Mutating a nanobody against a peptidase A2 domain-containing protein

The target was a peptidase A2 domain-containing protein from unclassified Candidatus Bathyarchaeota.

Target sequence: MIVKAEVTLKGLRGSEKCRALVDTGAIMTVVDRSLAEAIGVTYTSRKRSLTSATGHKLVGEIAIVRELTVEDEVLDYEKVLVVEFDGEVKKALRKLDVNDSIILGVTSVELASFLPDTTTGKLRKIEAFLF

Starting nanobody, numbered sequentially along the chain: QVQLQESGGGLVQAGGSLRLSCAASGRIDSLFGMGWFRQAPGKEREFVATVFLAVDSTVYADFVKGRFTLSRDNAKNMVYLQMNSLKPEDTAVYYCGASRSFFNIKRVGSYNYWGQGTQVTVSS

Predicted complex (target, then binder):
Amino acid sequence: MIVKAEVTLKGLRGSEKCRALVDTGAIMTVVDRSLAEAIGVTYTSRKRSLTSATGHKLVGEIAIVRELTVEDEVLDYEKVLVVEFDGEVKKALRKLDVNDSIILGVTSVELASFLPDTTTGKLRKIEAFLF
Amino acid sequence: QVQLQESGGGLVQAGGSLRLSCAASGRIDSLFGMGWFRQAPGKEREFVATVFLAVDSTVYADFVKGRFTLSRDNAKNMVYLQMNSLKPEDTAVYYCGASRSFFNIKRVGSYNYWGQGTQVTVSS
Repeated sequence: MIVKAEVTLKGLRGSEKCRALVDTGAIMTVVDRSLAEAIGVTYTSRKRSLTSATGHKLVGEIAIVRELTVEDEVLDYEKVLVVEFDGEVKKALRKLDVNDSIILGVTSVELASFLPDTTTGKLRKIEAFLF
Repeated sequence: QVQLQESGGGLVQAGGSLRLSCAASGRIDSLFGMGWFRQAPGKEREFVATVFLAVDSTVYADFVKGRFTLSRDNAKNMVYLQMNSLKPEDTAVYYCGASRSFFNIKRVGSYNYWGQGTQVTVSS
């Protein structure tokens, strides 16, 4: 099953609570530029590229979200990749019944003490561990 | 777990055609991409074509230039690569790959499952 999670992004100007796709193939959480601007993020001027779901190259900028809540676990100063999601990416996310502006990456999930569970389509809380 | 089985490879003269098939089984409900890569002797595995399953969109490598067409049969969990106008430089082992990654579907490293490969040989 595709894994989904409840998240809240809180930035300098606002916040957004939504259901996000969990992408086990993505290291970093990815946020659409419009959502990033709406909540207010701190850009680092570092860039990374990725290929969109439709094969187009996207260039993203690394930014800091003041607070990212994954289910019931709060992460402060979380690093995300901000990109312009194209219409096909947003369409794909909406077809999966998730927010069209965020994809939750593995580092955020694991820092929040979760593992993705493809059997249930949900995050599973793990035992406390050393960082 | 996902299992992939390729078929349809063989020997063909330049300008000829082949149709590759890939059957998927197992836990396919978590896949975002299925597609084809190829590896010639002494070279790295390179992207050929893939379909992004969520919206049924197809992406091709630049060298394909309209010669190959990727299609699928969802009822049978099959992906096909129709290869026309084959050239000797298309000679390679062709691998079916499946990915649980939403992004980077042209990258070999984004593919979690692979078939055994099928040899395509194009003689001049």

All structures and binding changes here were predicted by a computational model, and none was measured.

1. The predicted grip of the F52L+S57G+F102R variant on the target loosened greatly. In the binder's CDR3, F102 had nestled against target L21, D23, V89, A92, L93 and I103, while in CDR2, F52 rested on target A53 and S57 only grazed the surface. The variant could not be placed reliably. A charged arginine probably suited that largely hydrophobic patch poorly, although the CDR2 mutations may have contributed.

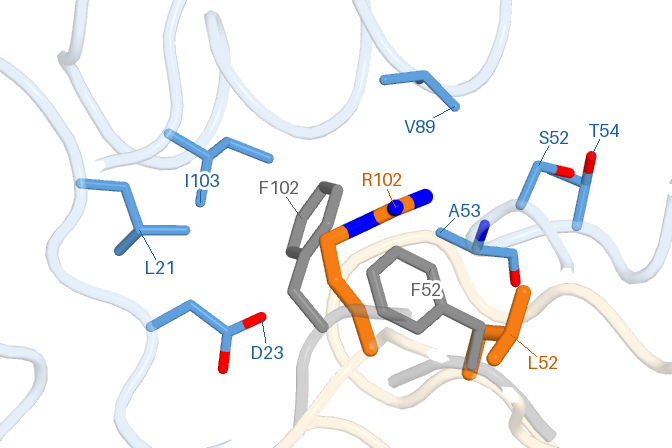
F102R and F52L laid onto the earlier design's pose near target L21, D23, A53 and V89, with old side chains gray, new ones orange and target residues blue. Throughout, dashed lines are the polar contacts of just the one model drawn; some don't hold up in repeat predictions, and the text doesn't count them.

2. Carrying S57D+S101N, the modelled complex appeared far less stable than the running best, still the starting design. Binder S57 had brushed target A53 and T54, and binder S101 had brushed target D23 and G25. No convincing binding mode emerged, and such light contacts did not explain the loss.

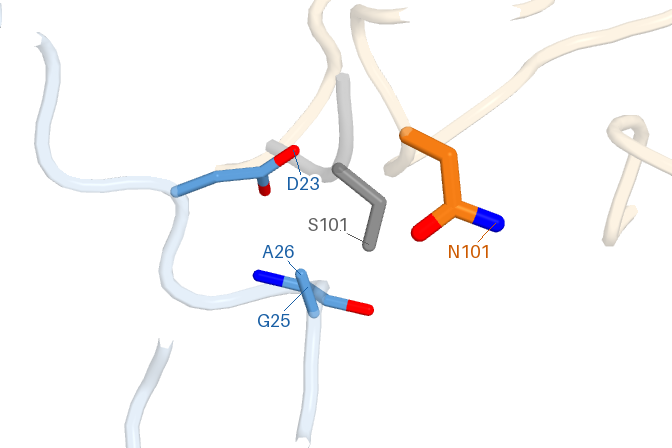
S101N beside target D23, G25 and A26.

3. Versus the running best, S101T+F103Y+K106R was predicted to bind far worse. Binder F103 had lain against target V30, L50, S52 and I103, and binder K106 had hydrogen-bonded to the backbone of target G55. A tyrosine hydroxyl may have been awkward in the ring's mostly nonpolar surroundings, but with three mutations and no dependable structure, the cause stayed open.

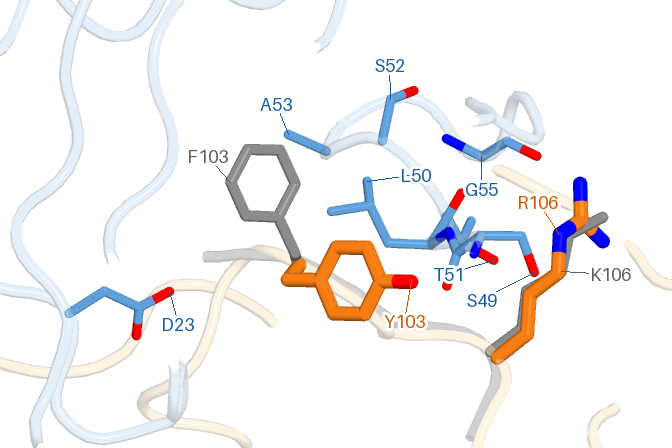
F103Y and K106R laid onto the earlier design's pose near target L50, S52 and G55.

4. D29G+V55F+F103L was expected to weaken the complex severely. Binder D29 had hydrogen-bonded to the backbone of target M1, and binder V55 had touched A92 on a target helix. Glycine removed the bonding side chain, phenylalanine added bulk beside the helix, and leucine offered less packing surface than the binder's F103 ring. Any of these could have mattered, and the variant's position on the target was uncertain.

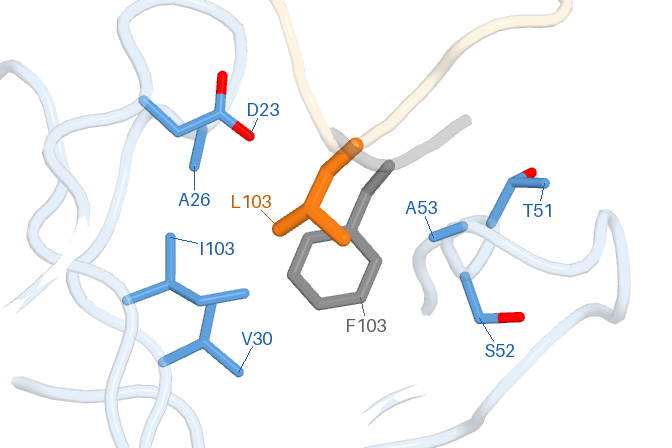
F103L with target V30, S52 and I103.

5. Where R27N+S101A+F103Y was made, predicted affinity slipped. Binder N27 lacked the arginine's hydrogen bond to the backbone of target T118, while binder A101 settled against target G25. The new tyrosine kept contact with target L50, S52 and I103 and gained a backbone hydrogen bond to target D23, but no longer reached target V30. The losses apparently outweighed the gains, though no single mutation could be blamed.

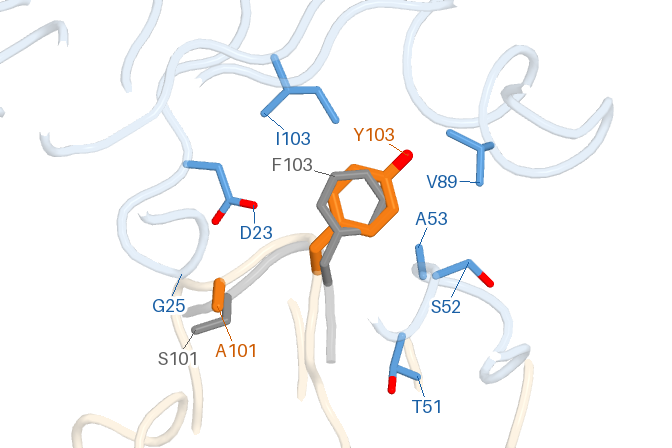
F103Y and S101A near target D23, G25, S52 and I103.

6. With D29V+V55K+F102V in place, the nanobody was predicted to bind much more weakly. No trustworthy arrangement was found. Valine was probably too short to cover the patch that binder F102 had occupied between target L21 and the helix. The variant also gave up binder D29's hydrogen bond and put a charge where binder V55 had met target A92.

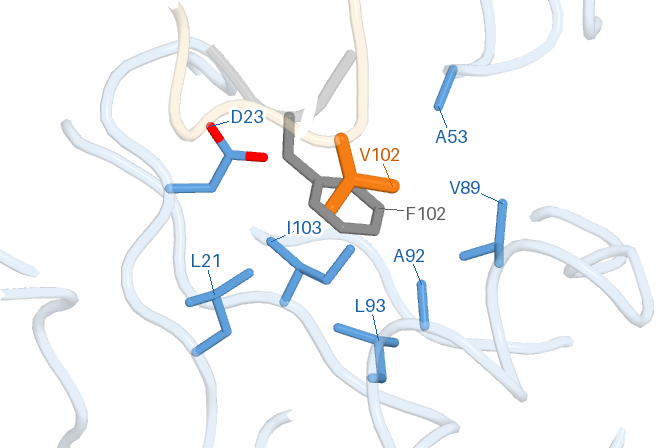
F102V among target L21, V89, A92, L93 and I103.

7. The computed grip of the F52W+K106A+R107S variant tightened greatly. Where binder F52 had reached only target A53, tryptophan also covered E88, V89 and A92 on the target helix. Binder A106 traded the lysine's hydrogen bond to target G55 for packing against target A53, and binder S107 met target T51, whereas the arginine had had no steady partner. The nanobody shifted, bringing its framework F47 onto target T54 and G55. The broader ring plausibly helped by bridging loop and helix, though the shorter CDR3 side chains may have mattered too. All three mutations were carried forward.

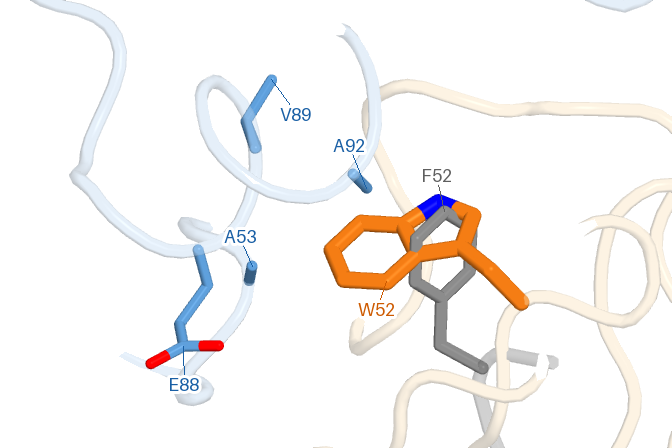
F52W with target A53, E88, V89 and A92.

8. Carrying S101N+N104L, the modelled complex appeared more stable than the new running best. Binder N101 kept the serine's packing against target G25 and added a hydrogen bond to its backbone, while binder L104 only skimmed target L50 and T51. The longer amide's bond was a plausible source of the gain, although it was not tested alone and the neighbouring binder phenylalanines lost some contacts. Both mutations were kept.

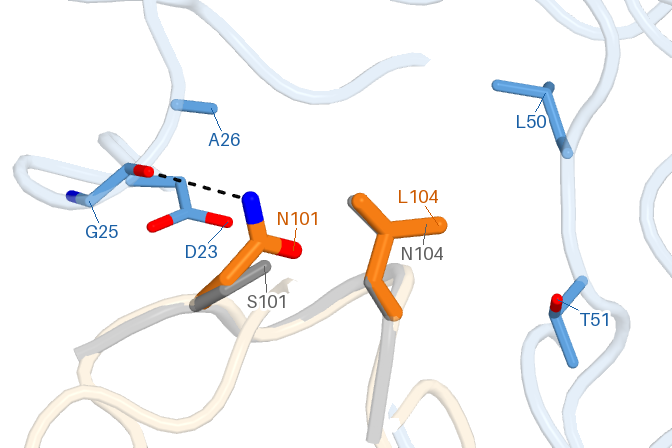
S101N and N104L near target G25, L50 and T51.

9. Versus the running best, S57D+S99T+Y111M was predicted to bind better. Binder S57 had by now been hydrogen-bonding to target K95, and aspartate turned this into a salt bridge. Binder positions 99 and 111 made no lasting target contact before or after, so the charge pair was the likeliest explanation, though unproven. All three mutations were retained. S57D and S101N had fared badly together in trial 2, suggesting that their value depended on the shifted binding mode.

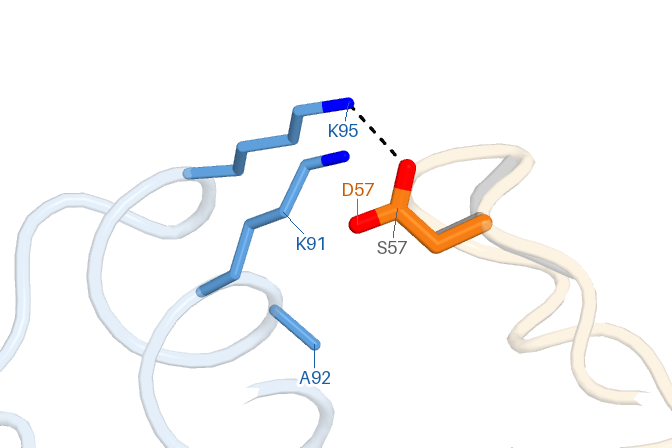
S57D beside target K91, A92 and K95.

10. F32Y+R100Q+N101S was expected to weaken the complex. Binder Y32 gained a hydrogen bond to the backbone of target V22 but lost the phenylalanine's packing against target L21 and D23. Binder S101 gave up the asparagine's bond to target G25, while binder Q100 bonded to that glycine backbone to backbone. The new polar contacts seemingly did not repay what was lost.

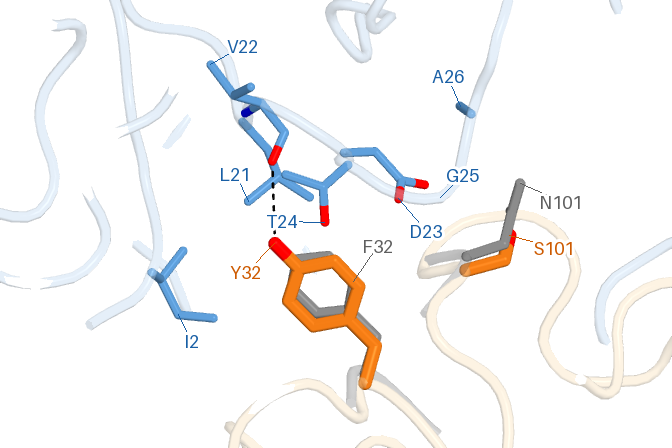
F32Y and N101S near target I2, L21, V22, D23 and G25.

11. Where F102I+I105L+S107N was made, predicted affinity fell sharply. In the running best, binder F102 sat against target L21, A92, L93 and L96, with binder I105 on target A53 and binder S107 on target T51. The variant had no well-defined placement. Branched isoleucine was probably a poor substitute for the flat ring, though the other mutations could not be excluded.

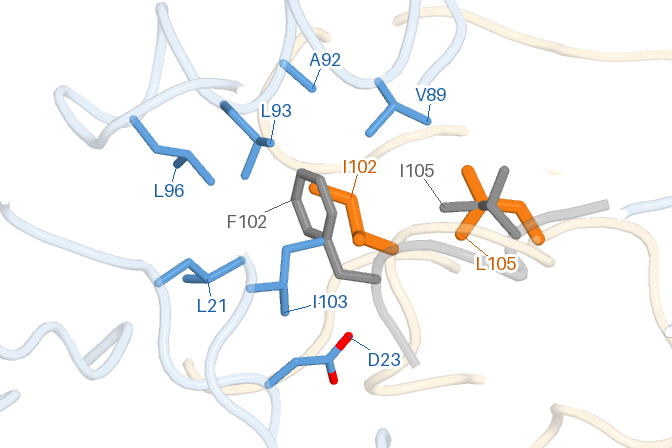
F102I and I105L with target L21, A92, L93 and L96.

12. With R100K+F102I+L104I in place, the nanobody was expected to bind far worse. Again its orientation could not be settled. Binder R100 and L104 had made only glancing contacts, so suspicion fell on F102I, shared with the previous trial. Hydrophobicity alone seemed insufficient at that position.

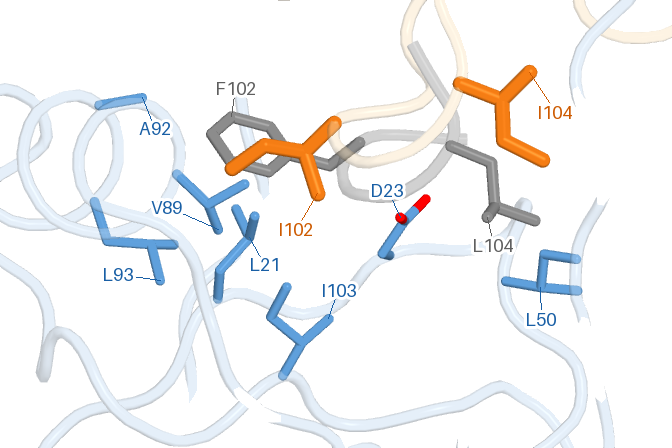
F102I and L104I with target L21, L50, A92 and L93.

13. The predicted grip of the W52M+A106S+S107L variant loosened greatly. Binder M52 merely grazed target A92, giving up the tryptophan's packing across target A53, E88 and V89. Binder S106 made weaker contact with target A53, and binder D57 ended up near the like charge of target E88. Binder L107 spread over target T51, S52 and A53, but this apparently could not compensate.

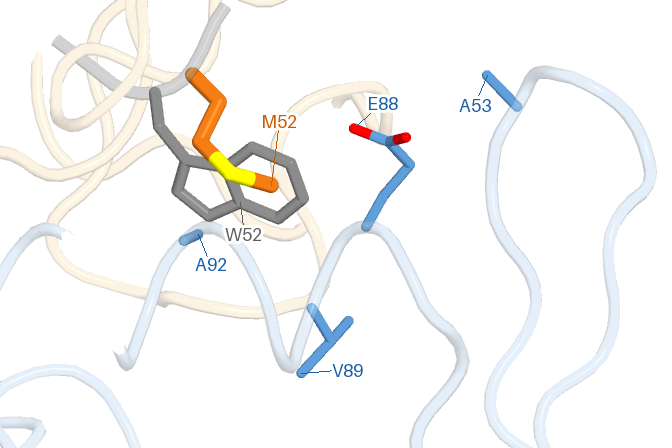
W52M with target A53, E88, V89 and A92.

14. Carrying V55A+F102L+F103G, the modelled complex appeared far less stable than the running best. Binder V55 had leaned on target A92, K95 and L96, and binder F103 had by now lodged among target L58, V83, F85, V89 and I103. Shrinking both while also removing the binder's F102 ring presumably stripped out much of the hydrophobic core of the interface, and no reliable structure remained.

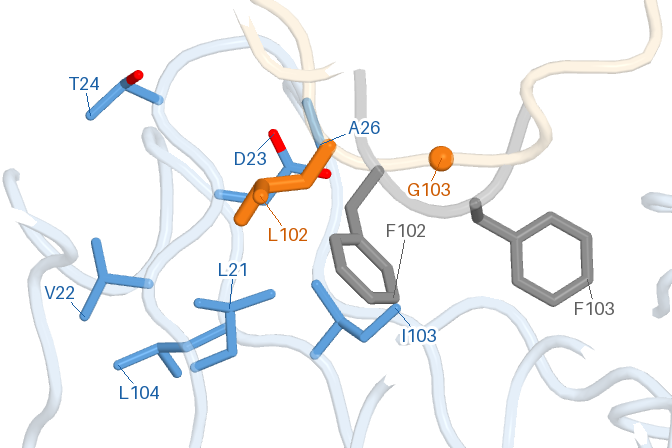
F102L and F103G laid onto the earlier design's pose near target L21, D23 and I103.

15. Versus the running best, F32Y+V55L+L104Q was predicted to bind far worse. Binder Y32 kept its packing this time and bonded to the backbone of target V22, and binder L55 retained the valine's partners. Binder Q104 met target L50 and bonded to the backbone of target T51. These contacts did not explain the drop.

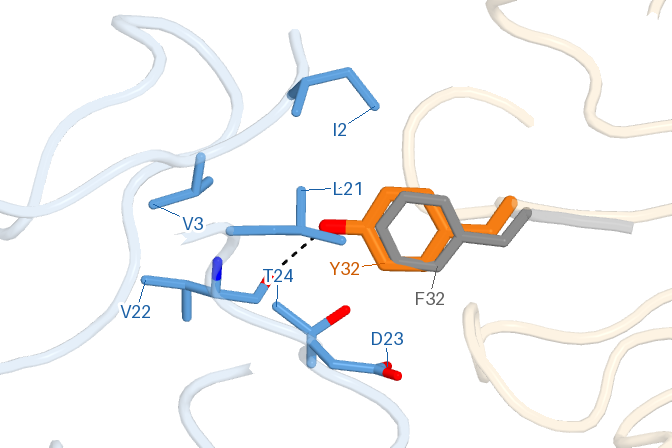
F32Y beside target I2, L21, V22 and D23.

The best design overall came from trial 9 and carried F52W+S57D+S99T+S101N+N104L+K106A+R107S+Y111M. Its interface was modelled with confidence, and it was predicted to bind far better than the start.

Final sequence: QVQLQESGGGLVQAGGSLRLSCAASGRIDSLFGMGWFRQAPGKEREFVATVWLAVDDTVYADFVKGRFTLSRDNAKNMVYLQMNSLKPEDTAVYYCGATRNFFLIASVGSMNYWGQGTQVTVSS

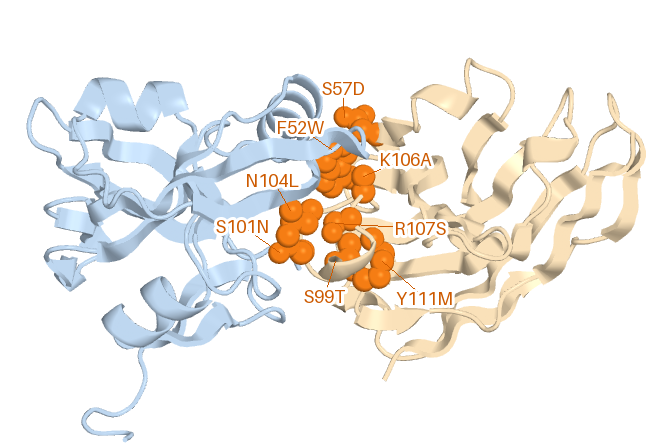
The whole final complex, with the target pale blue, the binder pale orange and side chains that differ from the start as orange spheres.

The predictions favored an aromatic core on the binder: F102 between target L21 and the helix, F103 in the hydrophobic patch around target V83 and F85, and W52 spanning target A53 and the helix. Around it, they favored binder F32 on target I2 and L21, a compact V55 on the helix, an acidic D57 opposite target K95, and an N101 amide reaching the backbone of target G25. Small residues at binder positions 106 and 107 accompanied the largest gain. Since mutations always came in groups, these individual preferences remained inferences. Every variant that replaced binder F32, V55, F102 or F103, or put a nonaromatic residue at position 52, was predicted to bind worse, sometimes despite new hydrogen bonds, so those were the changes to avoid.